# Side-chain changes in a minibinder against an M23 peptidase domain

Target, a peptidase M23 domain-containing protein from Acetobacteraceae (possibly a single domain of it): MPVAGRLTRDFGDAAAGGPARGLTYAAPPGARVVSPCGGRAVFSGPFRSYGLLLIVDCGNGYHFVLAGLERLDAEAGSRLLAGEPVGVLGGGDSGEGGRASLYVELRRNGQAVDPKGWFRARS

Starting binder, 63 residues: MSAREELIAEKAAIVRQMNRQGISDEKAHEALDILLDLSVDIGLPPSEQKREFVREVKELLAQ

Predicted complex (target, then binder):
Amino acid sequence: MPVAGRLTRDFGDAAAGGPARGLTYAAPPGARVVSPCGGRAVFSGPFRSYGLLLIVDCGNGYHFVLAGLERLDAEAGSRLLAGEPVGVLGGGDSGEGGRASLYVELRRNGQAVDPKGWFRARS
Amino acid sequence: MSAREELIAEKAAIVRQMNRQGISDEKAHEALDILLDLSVDIGLPPSEQKREFVREVKELLAQ
């Protein structure tokens, strides 16, 4: 699990843009985010409305996408261990309940797949 | 230039940024394809999605 939090949207759940292609976790502000795989960061930075986004090349055609971070500690090009800290989630506005969200997507050969299969295989 | 040529140029610019960070051409294209697929917004017309993508790439390259 890339963050200690509550799953608030599961893979395939109905969403405004069609079935969700990843997982959404709610976690306390400042929650630590870790790499879900050993691999190499291939993108690390701001992207569109996703906030700070990290893509990790896990090998064998797998990529993890982590989005919604407040701070990224991994640079593109760097090697990562599974469980290595890669950043933190932000604080929500103090007046709005203070929950932060992490979006997690797993791609196999470029196609979104259910990340829970990865987590089960590693447990 | 055509929309296709414009997209090709945009992708090349992103790959160059990734190359500057040490990512090989092959791995950069793999990541770029994922980024482009993430940028698809079902609720926006394709031309608006493309303009937003171009804006994001230009902002990224200006850093």

The site centres on a hydrophobic patch formed by target Val42, Phe43, Phe47, Tyr50 and Ile55, bordered by Arg21, Arg48, Asp57, His63 and Arg107. The three-helix binder initially lays helix 2 across it, with Ile34, Leu35 and Leu38 on the patch and Lys27 and Asp37 forming salt bridges at its edge.

All structures and outcomes are computed rather than measured, each effect coming from a comparison of predicted interfaces. Every round modifies the incumbent, the best design so far.

## Round 1: Ser39Asn/Ile42Val/Glu52Phe

Ser39Asn/Ile42Val/Glu52Phe is predicted to leave binding about the same. Binder Asn39 gains a backbone hydrogen bond with target Tyr50, and binder Val42 meets target Tyr50 and Tyr103, while Phe52 finds no lasting partner. The added contacts bring no net benefit, and the starting design remains the incumbent.

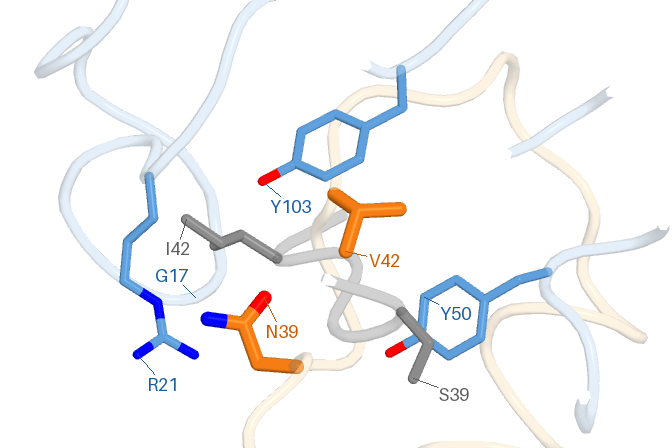
Ile42Val and Ser39Asn near target Tyr50 and Tyr103, with the old binder overlaid on the new pose (old side chains gray, new orange, target blue). Each close-up shows one of several predicted models, with close polar atoms joined by dashes; some don't hold up in repeat predictions, and the text doesn't count them.

## Round 2: Gly22Asp/Glu30Leu/Leu38Trp

Gly22Asp/Glu30Leu/Leu38Trp is predicted to impair binding severely and is discarded. In the incumbent, Glu30 rests against target His63 and Leu38 makes a backbone hydrogen bond with target Tyr50. The variant cannot be placed reliably. Tryptophan may be too bulky, or the binder's loop may need glycine's flexibility.

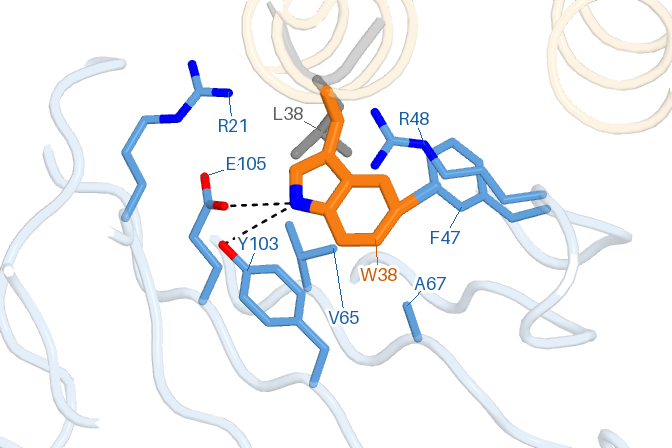
Leu38Trp among target Phe47, Val65, Tyr103 and Glu105.

## Round 3: Ile34Gln/Leu38Trp/Phe53Leu

Ile34Gln/Leu38Trp/Phe53Leu also greatly impairs predicted binding and is dropped. With no dependable pose, only the old contacts offer clues. Glutamine puts a polar amide where Ile34 covered target Ile55, His63 and Arg107, and leucine removes a ring that lay against target Phe47. Trp38 is again suspect, but is not tested alone.

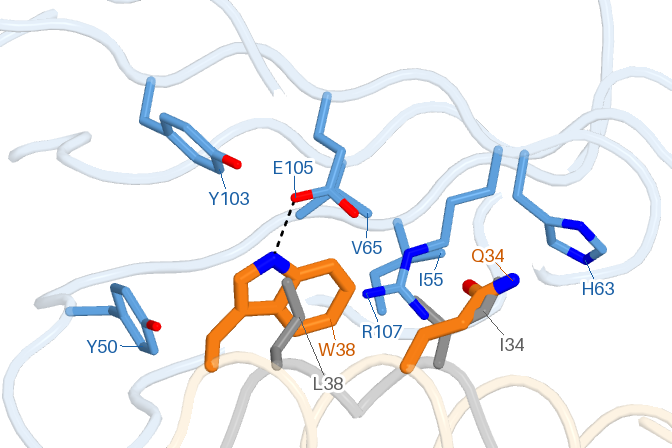
Leu38Trp and Ile34Gln with target Tyr50, Ile55, His63 and Arg107.

## Round 4: Glu30Lys/Ile34Leu/Leu38His

Glu30Lys/Ile34Leu/Leu38His is predicted to impair binding sharply, so the incumbent stands. Three successive turns of helix 2 change on the side facing target His63, Ile55 and Tyr50, and the binder's placement is again uncertain. Rounds 2 to 4 all replace Leu38, suggesting that its aliphatic shape matters.

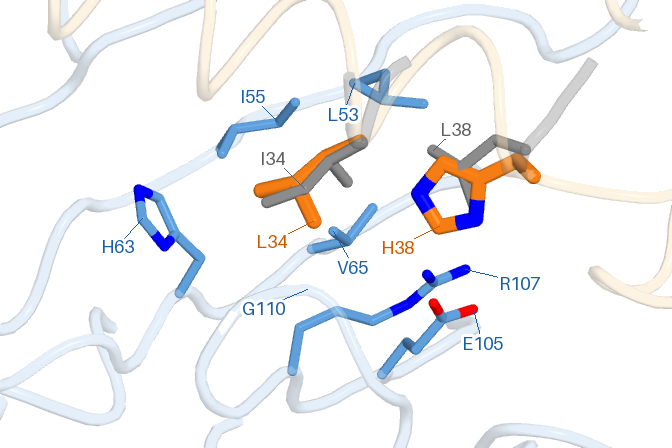
Leu38His and Ile34Leu with target Leu53, Ile55, His63 and Val65.

## Round 5: Lys11Leu

Lys11Leu is predicted to improve binding and becomes the incumbent. The helix 1 lysine had no stable partner, whereas leucine sits against target Phe47. The pose shifts, bringing binder Leu7, Ile14 and Ile23 onto target Arg48, Phe43 and Gly77, respectively. A nonpolar side chain probably suits the aromatic ring and draws helix 1 into the interface.

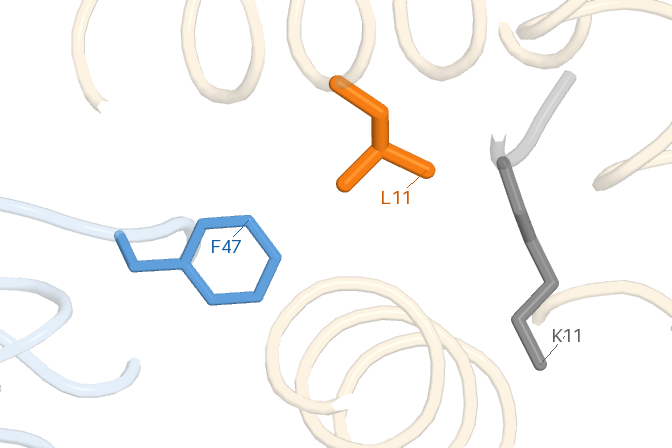
Lys11Leu beside target Phe47, with the old binder overlaid on the new pose.

## Round 6: Glu10Asp/Ile23Ala/Leu35Phe

Glu10Asp/Ile23Ala/Leu35Phe is predicted to impair binding and is not kept. Asp10 retains the salt bridge to target Arg48, and Phe35 additionally reaches target Leu53. However, position 10 leaves target Phe47, Ala23 gives up target Val42 and Gly77, and binder Gly22 loses its backbone hydrogen bond with target Arg40. A loosened loop may outweigh the added packing.

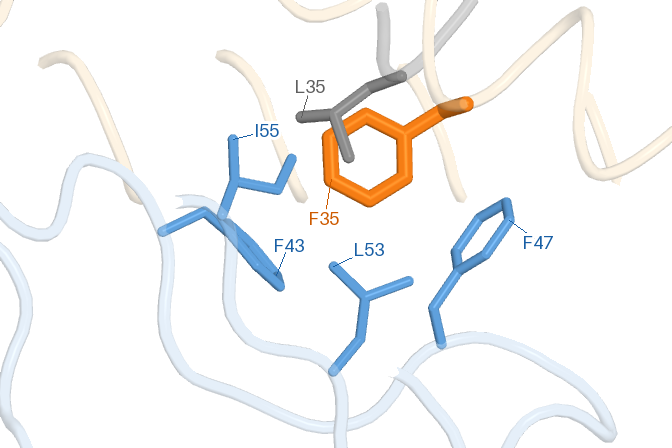
Leu35Phe among target Phe43, Phe47, Leu53 and Ile55.

## Round 7: Gln21His/Asp37Ala/Ile42Ala

With Gln21His/Asp37Ala/Ile42Ala, predicted binding is essentially unchanged, and the incumbent stays. His21 adds a hydrogen bond to the backbone of target Ala76, while the alanines forfeit a salt bridge to target Arg107 and contact with target Arg48. Either gains and losses cancel, or these contacts contribute little.

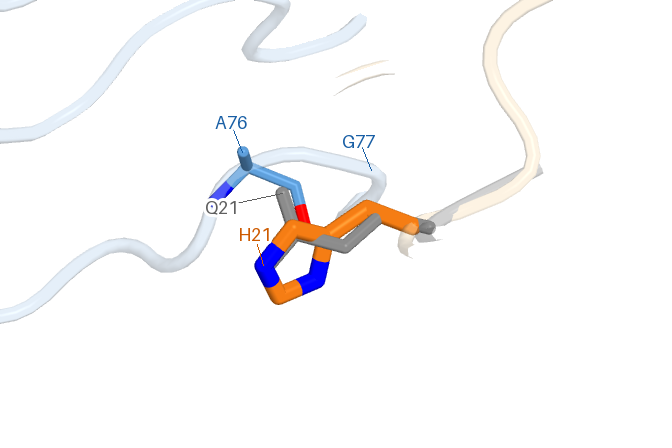
Gln21His beside target Ala76 and Gly77.

## Round 8: Ile23Tyr/Glu30Asp/Leu44Arg

Ile23Tyr/Glu30Asp/Leu44Arg is predicted to impair binding and is set aside. Tyr23 hydrogen-bonds to the target backbone at Ala41 and Gly77, but binder Met18 leaves target Phe43 and the Gly22 hydrogen bond disappears. Arg44 also brings positive charge near target Arg21 and Arg107. Repulsion and disturbed packing are both plausible costs.

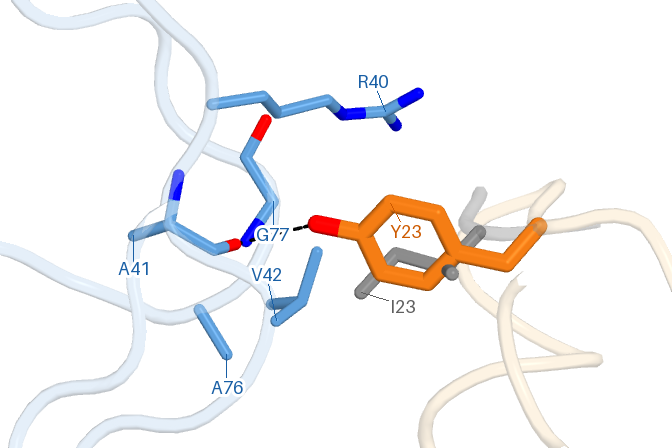
Ile23Tyr with target Arg40, Ala41, Val42 and Gly77.

## Round 9: Leu7Tyr/Ile14Val/Lys27Ile

Leu7Tyr/Ile14Val/Lys27Ile impairs modelled binding and is rejected. Tyr7 touches target Arg48 as leucine did, but the shorter Val14 keeps only target Phe43, losing Phe47. Ile27 trades a salt bridge with target Asp57 for nonpolar contact with target Val42, possibly a poor exchange.

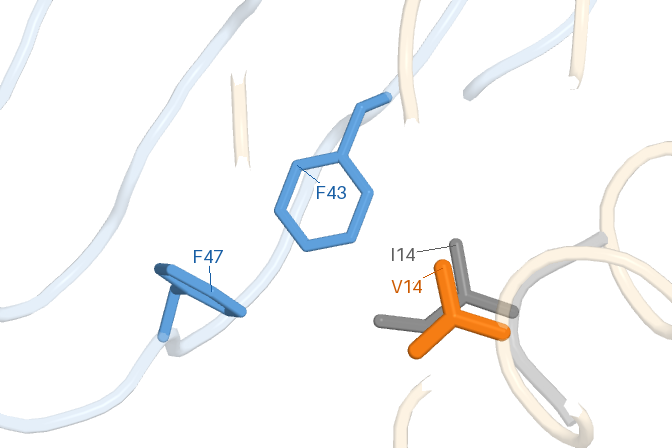
Ile14Val near target Phe43 and Phe47.

## Round 10: Ile42Pro

Ile42Pro is predicted to impair binding drastically and is discarded. Isoleucine lay against target Arg48, whereas the variant has no trustworthy pose. Because valine and alanine were tolerated here in combinations, the likely cause is proline's backbone, which lacks an amide hydrogen and can distort the end of helix 2.

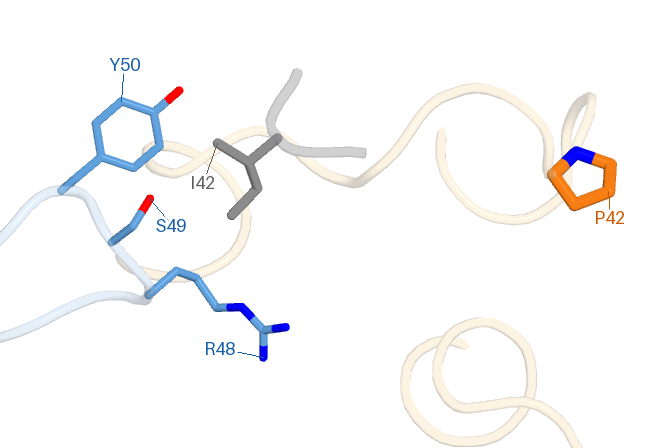
Ile42Pro, overlaid on the earlier pose, near target Arg48, Ser49 and Tyr50.

## Round 11: Ile14Lys/Ile42Leu/Val54Ala

Ile14Lys/Ile42Leu/Val54Ala is predicted to improve binding greatly, and all three changes carry forward. Lys14 still lies on target Phe43 and adds a hydrogen bond to the backbone of target Pro46, a dual role suited to a long hydrocarbon stem ending in an amine. Leu42 keeps target Arg48 and reaches Tyr50, while binder Ala54 stays outside the interface. The individual contributions are unresolved.

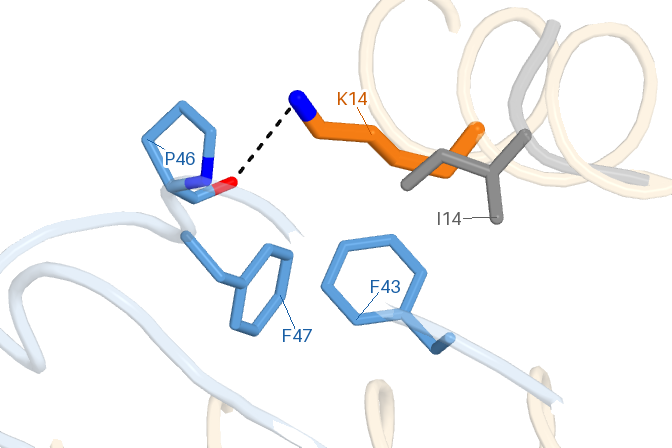
Ile14Lys with target Phe43, Pro46 and Phe47.

## Round 12: Ile23Asp/Lys27His/Asp37Gln

Ile23Asp/Lys27His/Asp37Gln is predicted to impair binding heavily and is dropped. His27 and Gln37 lose the salt bridges to target Asp57 and Arg107. The binder docks differently, with Asp23 engaging target Arg48, Ser49 and Tyr50 instead of Val42. These new polar contacts apparently cannot replace the original arrangement.

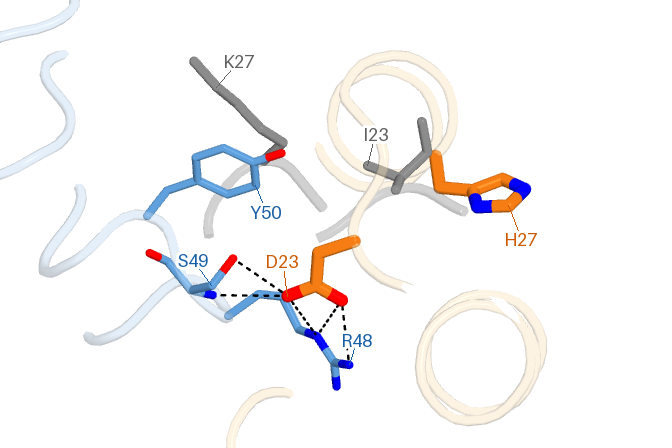
Ile23Asp and Lys27His with target Arg48, Ser49 and Tyr50, the old binder overlaid on the new pose.

## Round 13: Ile34Val/Asp41Gln/Leu61Ala

Ile34Val/Asp41Gln/Leu61Ala is predicted to improve binding and takes over as incumbent. Val34 retains target Ile55 and Arg107 and exchanges His63 for Val65. Neutral Gln41 gives up a salt bridge to target Arg21 but removes a negative charge near target Glu105. Binder Ala61 has no steady partner. Better fit, reduced repulsion or both could explain the gain.

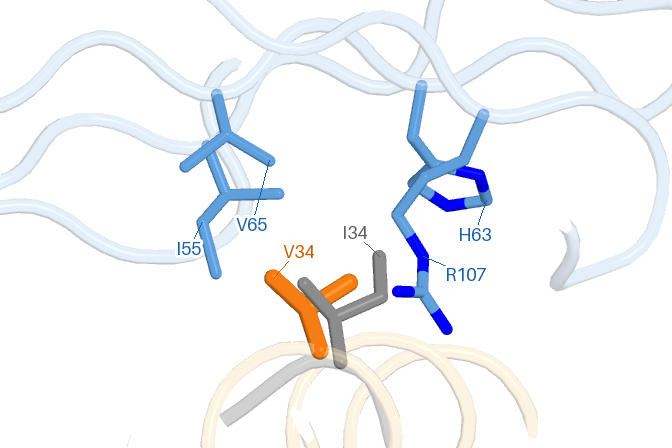
Ile34Val among target Ile55, His63, Val65 and Arg107.

## Round 14: Gln21Ala/Ser39Ala/Glu59Arg

Gln21Ala/Ser39Ala/Glu59Arg improves predicted binding and is adopted. The alanines preserve contacts with target Ala76 and Phe47, and Arg59 stays off the target. Binder Met18, Leu38 and Gln41 now settle against target Val42, Phe47 and Arg21, respectively. The changed residues' own contacts explain little, although alanine's preference for helices may help.

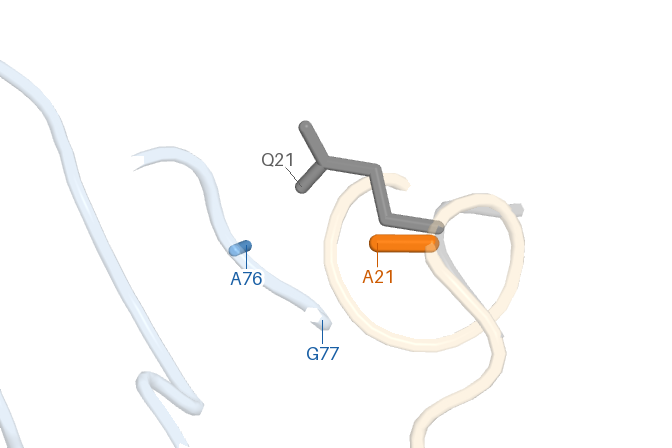
Gln21Ala beside target Ala76 and Gly77.

## Round 15: Glu10Asp/Lys14Glu/Lys27Ile

Glu10Asp/Lys14Glu/Lys27Ile is predicted to impair binding, leaving the incumbent in place. Asp10 no longer reaches target Phe47 or Arg48. Glu14 keeps target Phe43, but its carboxylate cannot donate the hydrogen bond to target Pro46. Ile27 again removes the salt bridge to target Asp57, so each change sacrifices a polar interaction.

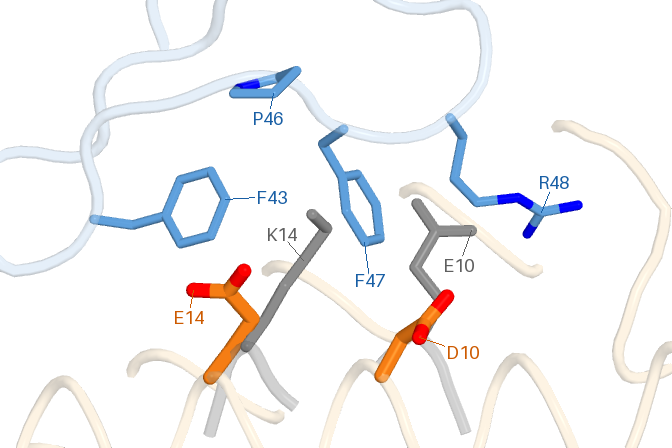
Lys14Glu and Glu10Asp with target Phe43, Pro46, Phe47 and Arg48.

## Round 16: Lys14Phe/Lys27Tyr/Val34Trp

Lys14Phe/Lys27Tyr/Val34Trp is predicted to impair binding severely and is rejected. Phe14 loses the bond to target Pro46, and Tyr27 offers target Asp57 a hydrogen bond in place of a salt bridge. Trp34 adds target His63, yet binder Met18 and Ala21 leave target Phe43 and Ala76. The larger rings may keep the helices from seating closely.

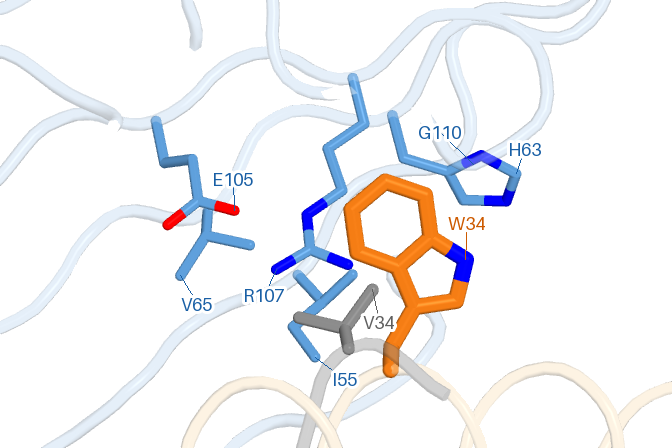
Val34Trp among target Ile55, His63, Val65 and Arg107.

## Round 17: Glu10Gln/Ile23Met/Asp33Gln

Glu10Gln/Ile23Met/Asp33Gln greatly impairs predicted binding and is not retained. The glutamines lose salt bridges to target Arg48 and Arg107, and Met23 keeps target Val42 but not Arg40. Binder Lys14 also loses its bond to target Pro46. Neutral amides seem poor substitutes for these acids, though the loop change may share responsibility.

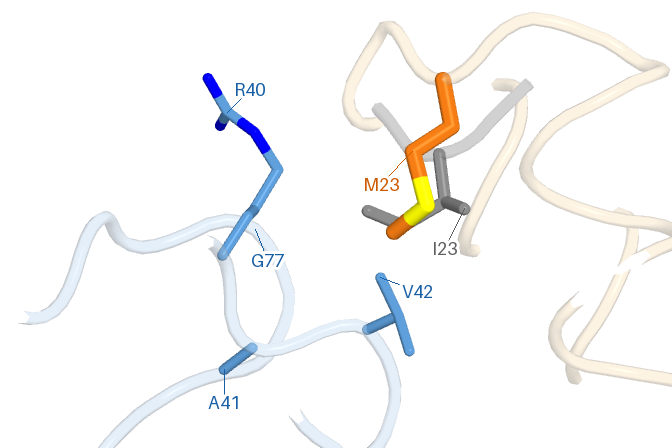
Ile23Met with target Arg40, Ala41, Val42 and Gly77.

## The final design

The round 14 design is the best overall and is predicted to bind far better than the start. It carries Lys11Leu, Ile14Lys, Gln21Ala, Ile34Val, Ser39Ala, Asp41Gln, Ile42Leu, Val54Ala, Glu59Arg and Leu61Ala.

Final sequence: MSAREELIAELAAKVRQMNRAGISDEKAHEALDVLLDLAVQLGLPPSEQKREFAREVKRLAAQ

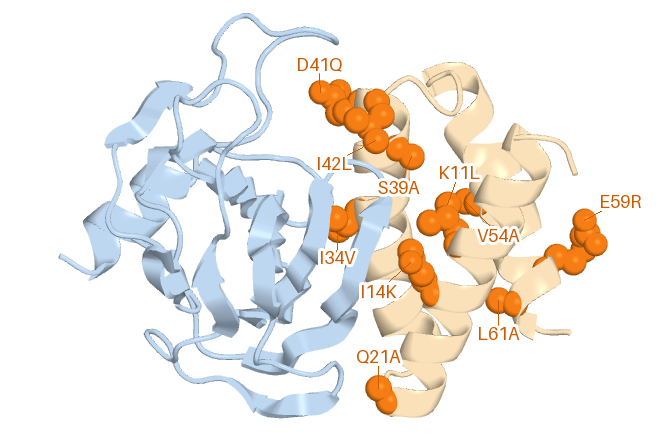
The final complex, with the target pale blue, the binder pale orange and side chains that differ from the start as orange spheres.

## What the target wants from a binder

The predictions favor moderately sized nonpolar side chains from two helices. On helix 2, Val34, Leu35, Leu38 and Leu42 cover target Phe43, Phe47, Tyr50, Leu53, Ile55 and Val65. On helix 1, Leu11 meets target Phe47, the only gain traced to a single change, and Met18 meets target Val42 and Phe43. Alanine suffices at binder positions 21 and 39, while the Gly22–Ile23 loop holds target Arg40 and Val42.

Around this core, they favor complementary polar groups: Lys14 for the backbone of target Pro46, Lys27 for target Asp57, Glu10 for target Arg48, and Asp33 for target Arg107, where binder Asp37 appears more dispensable.

They disfavor proline at binder position 42. On the less direct evidence of combined changes, they also disfavor large rings at 34 or 38, arginine at 44, and replacing Glu10, Ile23 or Lys27, even when the variant gains other contacts.